Designing a minibinder against an HPr family phosphocarrier protein

The site on this HPr family phosphocarrier protein from Eubacteriales poses a problem of mixed chemistry. Its helices present a largely hydrophobic surface with charged side chains nearby, so a binder has to cover the nonpolar groups without stranding the charges away from water. All structures and binding effects described here are model predictions, and experiments might show something different.

Target sequence: MTKVRISFWDMDSIIKFMEITGTYSYNMELSCGNYVVDAKSVLAVFAMRTARNLELRIHSSECDDLLRDLEVYRDQWKLEHETMAIC

Starting binder, 64 residues: GKKLRRLVAKLANGEEPSEEEYVAVAKEYMKEHDPSPEILALFEGNPDIMIMFGKLLVRLAKSQ

This is the structural model for those sequences.
Amino acid sequence: MTKVRISFWDMDSIIKFMEITGTYSYNMELSCGNYVVDAKSVLAVFAMRTARNLELRIHSSECDDLLRDLEVYRDQWKLEHETMAIC
Amino acid sequence: GKKLRRLVAKLANGEEPSEEEYVAVAKEYMKEHDPSPEILALFEGNPDIMIMFGKLLVRLAKSQ
């Protein structure tokens, strides 16, 4: 399982995210604290759009194609914000 | 749903949907997908969120 921290910043970023996750067959979940939702559900993603510590869980150890498409969404919070309990 | 397809077609013809039409699309989508009570609570009583979601749905449908 691969885990990536992500953020959304506008409607276009959400739309592009939905296009990317819909392109791949990986099982993917979006988590924030104790909430875990389907990353391919526009309702669920929209509901969680403002959370600060979103983690995309990809149920594959080899997903470099998906990770390249998601590069713009990757949050650098590991380096600065890992200790912040925001969600 | 039918309302979503109609609004996509309206925009293709250069017509601007109203806020009420976007809300109707959002409601149709939620009816079709039967979301959890927690998600429903986020949308109920907040017309701006319903409009935003309706616009998102239309734009997502156009991009595909």
């Amino acid at each position: 399982m691969t885990k990536v921290r992500i953020s959304f910043w506008d409607m276009d970023s959400i739309i592009k995210f939905m296009e990317i996750t819909g392109t791949y067959s990986y099982n993917m979940e979006l988590s924030c604290g104790n909430y875990v939702v389907d990353a391919k559900s526009v309702l669920a993603v929209f509901a969680m759009r403002t959370a600060r510590n979103l983690e995309l869980r990809i149920h594959s150890s080899e997903c470099d194609d998906l990770l390249r498409d998601l590069e713009v969404y990757r949050d650098q919070w590991k380096l600065e914000h890992e200790t912040m309990a925001i969600c | 749903g039918k309302k979503l397809r109609r609004l996509v077609a309206k925009l293709a013809n250069g017509e601007e949907p109203s806020e009420e039409e976007y809300v109707a699309v959002a409601k149709e989508y939620m009816k079709e997908h039967d979301p959890s009570p927690e998600i429903l609570a986020l949308f109920e009583g907040n017309p701006d969120i319903m409009i935003m979601f309706g616009k998102l749905l239309v734009r997502l449908a156009k991009s595909q």

In the starting model, binder helix 4 lies against target Met11, Ile14, Ile15, Met18, Val42 and Phe46, while helices 2 and 3 gather around target Leu43. Each variant is built on the best design so far, the incumbent, and compared with it. All replacements are in the binder.

1. P37G/K55Q/S63R. Binder Pro37 has no steady target contact, Lys55 rests on target Met11, and Ser63 hydrogen-bonds to target Glu19. Predicted affinity is essentially unchanged, so the starting design stays. Gln55 still meets Met11, and Arg63 forms a salt bridge with Glu19 while reaching target Ile15. Binder Met52 also gains Met11, but some packing on target Leu43 and Ala47 disappears, perhaps offsetting the gains.

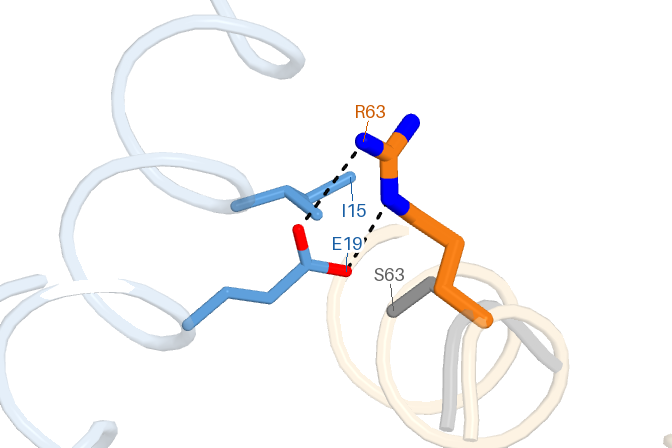
S63R beside target Ile15 and Glu19, with the old side chain gray, the new one orange and target residues blue, as in all the close-ups. Each close-up shows one of several predicted models, with close polar atoms joined by dashes; a bond that most other predictions lack is treated as absent in the text.

2. F53I/L57A/R59K. Binder Phe53 spans target Val42, Leu43 and Phe46, and Leu57 grazes Val42. Arg59 lies over target Met11 and Ile15 and pairs with Asp12. The modelled interface deteriorates, and the variant is dropped. Ile53 reaches only Phe46, Ala57 has no steady partner, and Lys59 keeps the salt bridge and Ile15 but loses Met11. The smaller side chains probably leave the hydrophobic patch underfilled.

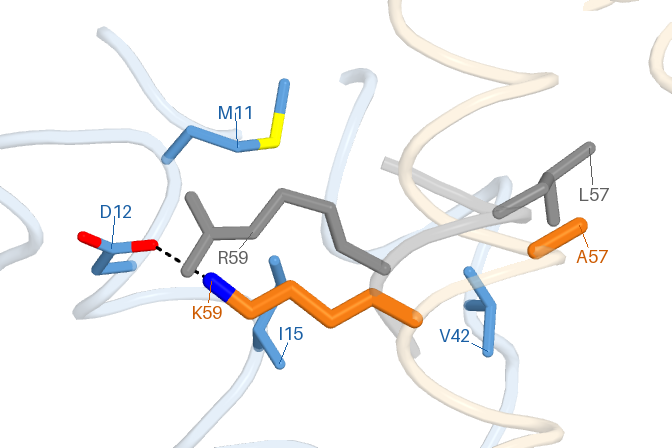
R59K and L57A with target Met11, Asp12, Ile15 and Val42.

3. I49H/F53Y/S63Q. Binder Ile49 and Phe53 both touch target Phe46, with Phe53 also covering Val42 and Leu43, while Ser63 bonds to target Glu19. Predicted affinity falls sharply, and the incumbent stands. No reliable pose emerges. Putting an imidazole and a hydroxyl against nonpolar surface could carry a heavy desolvation cost, though no single replacement can be blamed.

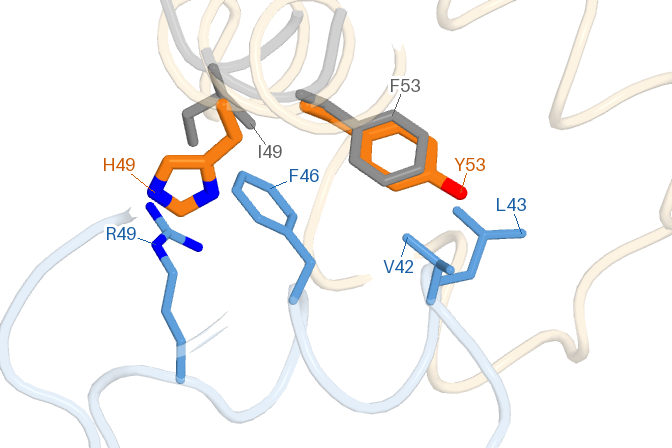
F53Y and I49H with target Val42, Leu43, Phe46 and Arg49.

4. Y29G/H33F/L57F. Binder Tyr29 sits against target Val42 and Leu43, while His33 brushes Leu43 and Leu57 brushes Val42. The combination is predicted to diminish binding greatly and is discarded. The binder cannot be placed with confidence. Glycine may weaken helix 2 and leave a gap, and the new phenyl rings may crowd their neighbours.

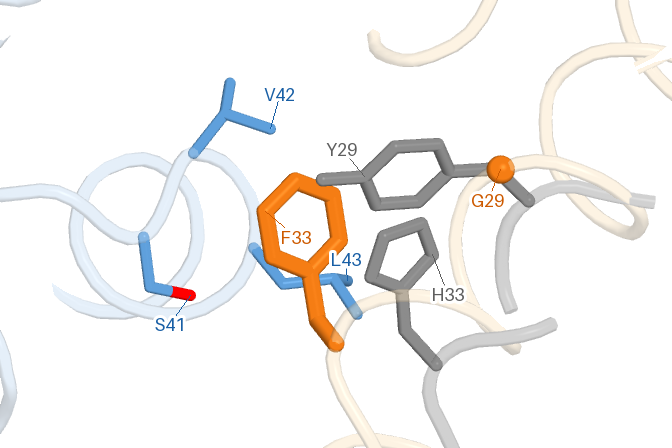
H33F and Y29G, laid onto the earlier design's pose, with target Ser41, Val42 and Leu43.

5. L56M/R59K/A61H. Binder Leu56 nestles among target Met11, Ile14, Ile15, Val42 and Phe46. Arg59 meets target Met11, Asp12 and Ile15, and Ala61 has no steady contact. Predicted affinity holds level, leaving the incumbent in place. Met56 preserves leucine's contacts, Lys59 retains Asp12 and Ile15, and His61 stays off the target. A flexible hydrophobe and another cation appear to be adequate substitutes.

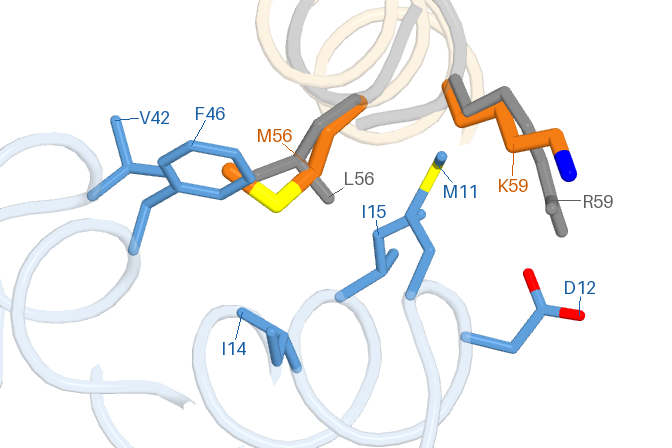
L56M and R59K with target Met11, Asp12, Ile14, Ile15, Val42 and Phe46.

6. Y29H/I49V/M52E. Binder Tyr29 contacts target Val42 and Leu43, while Ile49 and Met52 flank target Phe46. The modelled interface improves, and this variant becomes the incumbent. His29 keeps Leu43 and Val49 keeps Phe46. Glu52 still leans on Phe46 and adds a salt bridge to target Arg49. Glutamate plausibly suits this boundary, offering methylenes to the ring and a carboxylate to the arginine, but its share of the gain is not isolated.

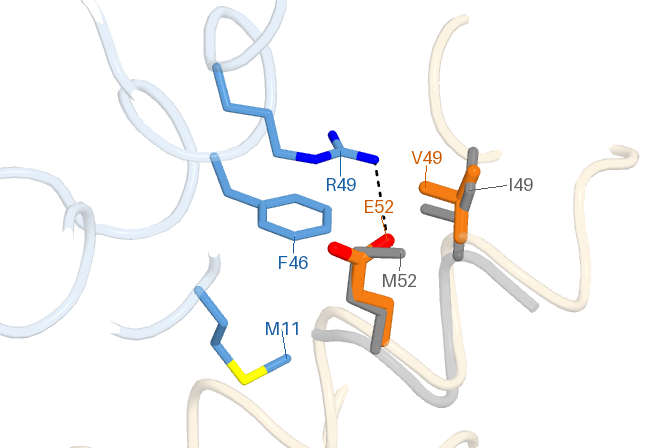
M52E and I49V with target Met11, Phe46 and Arg49.

7. H29F/I39G/F43I. Binder His29, Ile39 and Phe43 converge on target Leu43, with Ile39 also touching target Ala44 and Phe43 touching target Phe46. Predicted affinity is lower, so variant 6 remains. Phe29 shifts to target Val42, Gly39 has no steady contact, and Ile43 retains only Phe46. Binder Met30 lets go of Leu43 as well, and uncovering that leucine is the likely cost.

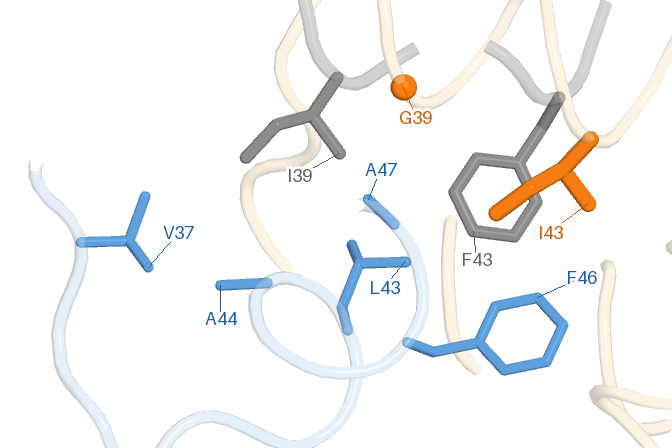
F43I and I39G with target Val37, Leu43, Ala44, Phe46 and Ala47.

8. S63R. Binder Ser63, near the end of helix 4, hydrogen-bonds to target Glu19. The replacement makes little difference to predicted binding and is not kept. As in variant 1, arginine pairs with Glu19 and lies against target Ile15. At the edge of the site, desolvating and ordering a long side chain may cost about as much as the ion pair returns.

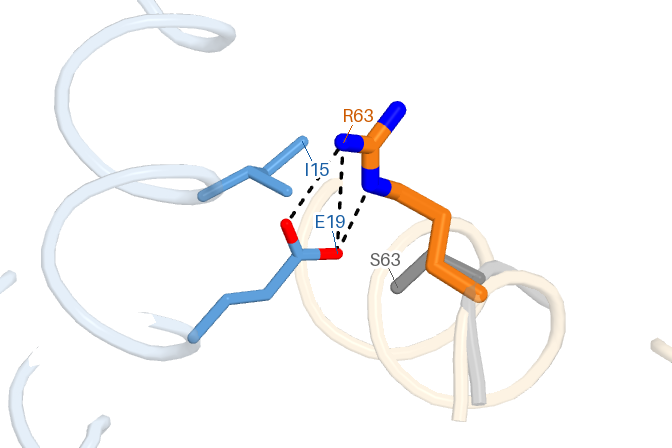
S63R with target Ile15 and Glu19.

9. F53G/L56Y/L60K. Binder Phe53 and Leu56 cover the middle of the hydrophobic patch, including target Val42 and Phe46, and Leu60 extends the coverage to target Met18. The modelled interface deteriorates severely, and the variant is set aside. Its docking is too uncertain to assign contacts. Removing a ring, forcing in a bulkier residue and adding a charge probably spoil the nonpolar face of helix 4 between them.

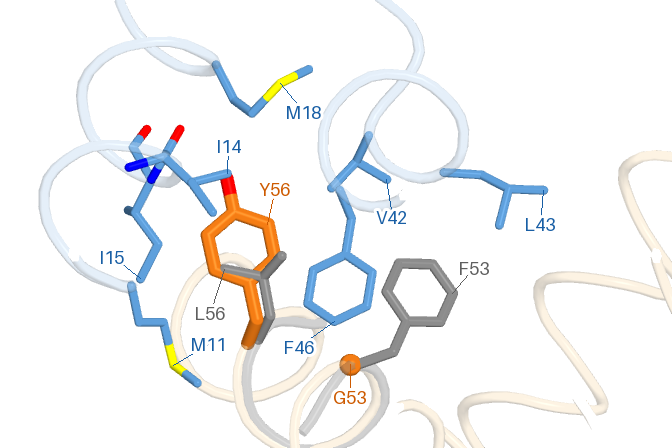
L56Y and F53G, laid onto the earlier design's pose, with target Met11, Ile14, Ile15, Met18, Val42, Leu43 and Phe46.

10. I39V/R59Y/S63H. Binder Ile39 touches target Leu43 and Ala44, Arg59 engages target Met11, Asp12 and Ile15, and Ser63 bonds to target Glu19. Predicted affinity falls, and the incumbent is retained. Val39 holds only Leu43 and Tyr59 only Met11, while His63 preserves the hydrogen bond. The missing salt bridge to Asp12 and the thinner packing could both contribute.

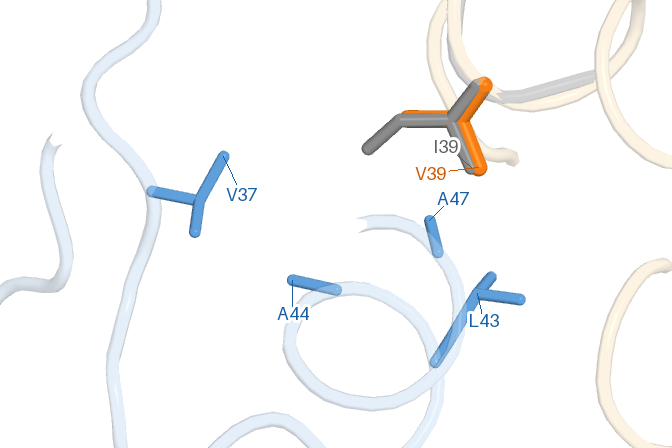
I39V with target Val37, Leu43, Ala44 and Ala47.

11. F53S/L56E/R59K. Binder Phe53 and Leu56 share target Val42 and Phe46, and Arg59 pairs with target Asp12. Predicted affinity is far lower, so nothing carries forward. The model finds no convincing binding mode. Since Lys59 is tolerated in variant 5, suspicion falls on the serine and glutamate, which would face hydrocarbon where the carboxylate in particular is costly to bury.

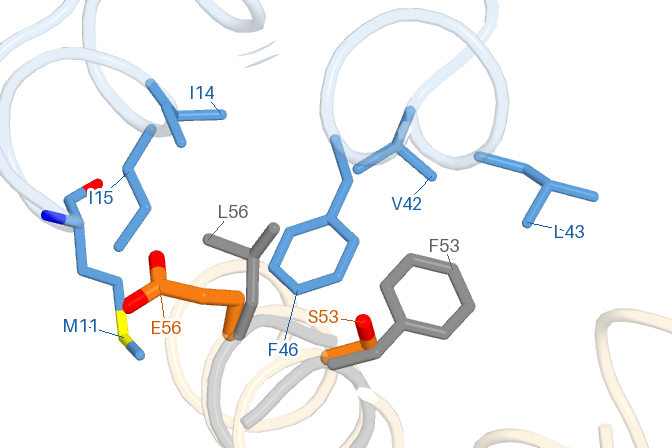
L56E and F53S, laid onto the earlier design's pose, with target Met11, Ile14, Ile15, Val42, Leu43 and Phe46.

12. K55Q. Binder Lys55 lies alongside target Met11. Predicted affinity scarcely moves, and variant 6 stays. Gln55 only skims the methionine, which suggests that neither lysine's charge nor this contact counts for much.

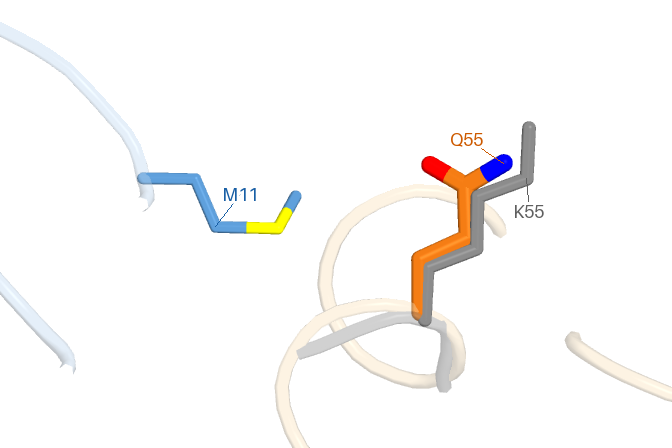
K55Q beside target Met11.

13. M30I. Binder Met30, in helix 2, rests against target Leu43. This replacement is predicted to boost binding, giving a new incumbent. Ile30 actually makes only glancing contact with Leu43, so the contacts do not explain the gain. A stiffer, branched side chain might help organize the binder's own helices.

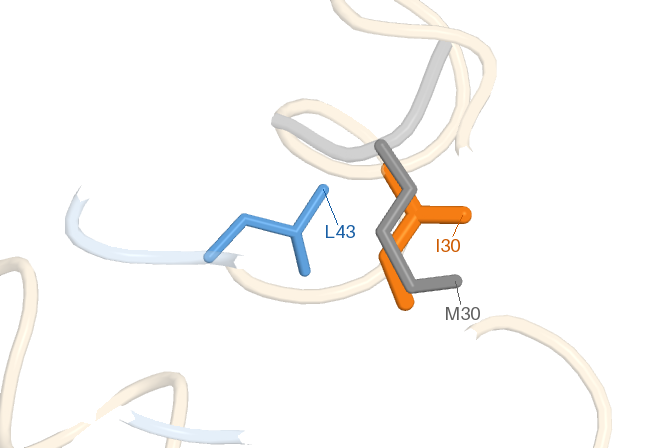
M30I beside target Leu43.

14. L56S. Binder Leu56 contacts target Met11, Ile14, Ile15, Val42 and Phe46. Predicted affinity falls steeply, and variant 13 stands. Ser56 reaches only Met11 and Phe46. Elsewhere, binder Phe43 gains target Ala47, but binder Ile39 loses target Leu43 and binder Val49 loses Phe46. With methionine tolerated in variant 5, this lone replacement argues that position 56 needs nonpolar bulk to seat the interface.

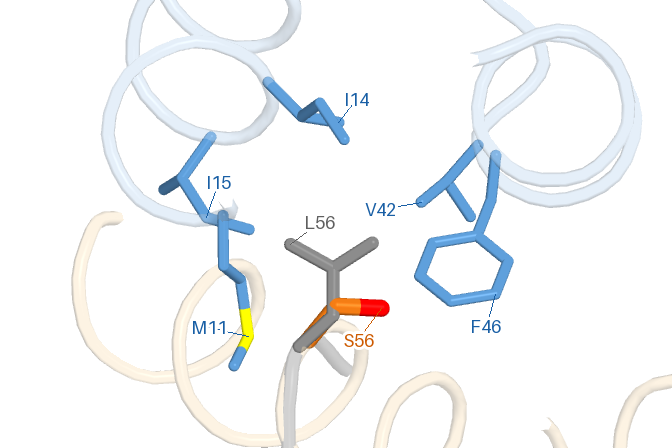
L56S with target Met11, Ile14, Ile15, Val42 and Phe46.

15. I30L/F43W/R59L. Binder Ile30 grazes target Leu43, Phe43 covers target Leu43 and Phe46, and Arg59 meets target Met11, Asp12 and Ile15. The modelled interface deteriorates, leaving the incumbent unchanged. Leu30 packs against Leu43 and Trp43 extends to target Ala47, but binder His29 and Leu42 lose their respective contacts with those residues. Leu59 keeps only Ile15. As in variant 10, the lost pairing with Asp12 is one plausible cause, and the larger indole may also displace its neighbours.

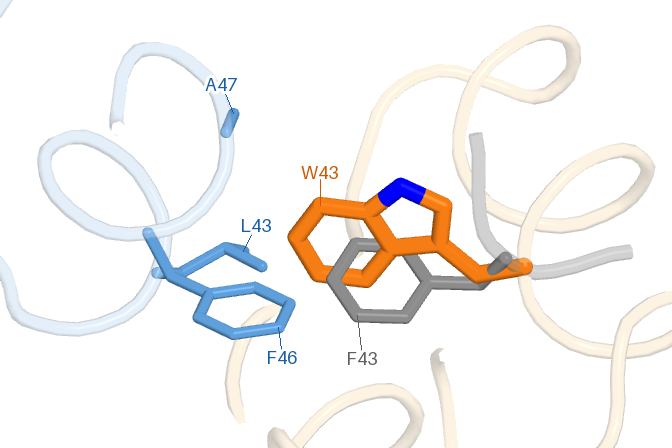
F43W with target Leu43, Phe46 and Ala47.

16. V8A/L40R/K55Q. Binder Val8 in helix 1 and Leu40 in helix 3 have no steady target contacts, while Lys55 touches target Met11. Predicted affinity rises, and all three replacements are kept. Ala8 and Arg40 also stay clear of the target, and Gln55 rests on Met11, so the contacts offer no explanation. Because K55Q alone is neutral in variant 12, an indirect effect of the other two on the binder's fold or surface charge is possible.

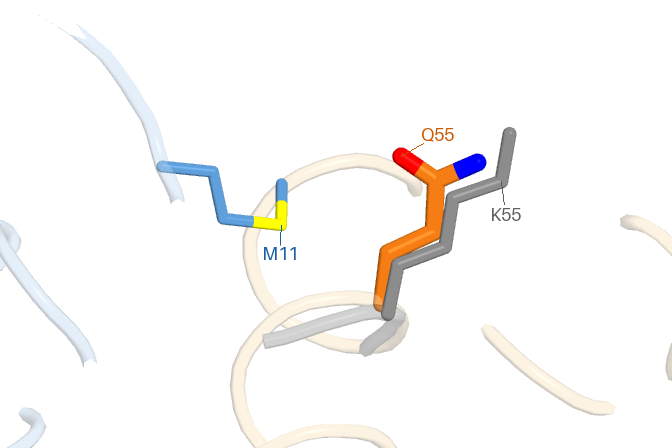
K55Q with target Met11.

Variant 16 is the best design overall, carrying V8A/Y29H/M30I/L40R/I49V/M52E/K55Q. Its predicted affinity is far higher than that of the start, and its interface is modelled with confidence.

Final binder: GKKLRRLAAKLANGEEPSEEEYVAVAKEHIKEHDPSPEIRALFEGNPDVMIEFGQLLVRLAKSQ

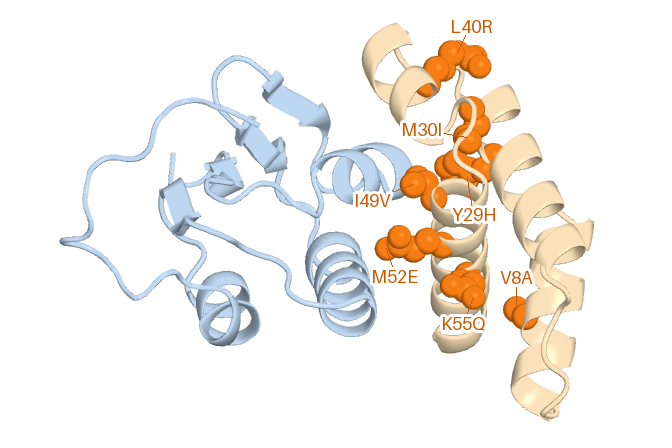
The whole final complex, with the target pale blue, the binder pale orange and side chains that differ from the start shown as orange spheres.

The predictions favor a well-filled hydrophobic centre on binder helix 4. Position 56 has the clearest requirement, a leucine or methionine to sit among target Met11, Ile14, Ile15, Val42 and Phe46. Binder Phe53 bridges target Val42, Leu43 and Phe46, and binder Leu60 covers target Met18 and Val42. From helix 3, Ile39 and Phe43 enclose target Leu43, helped by His29 of helix 2, and isoleucine is preferred to methionine at neighbouring position 30.

Around that centre, the favored designs match the target's charges, with arginine or lysine at binder position 59 for target Asp12 and glutamate at 52 for target Arg49, although neither pairing is tested alone. Serine at 63 is enough for target Glu19, and position 55 accepts lysine or glutamine. The changes to avoid, judging mostly from combined replacements, are small or polar side chains at 53 and 56, thinning the cover over target Leu43, and giving up the positive charge at 59.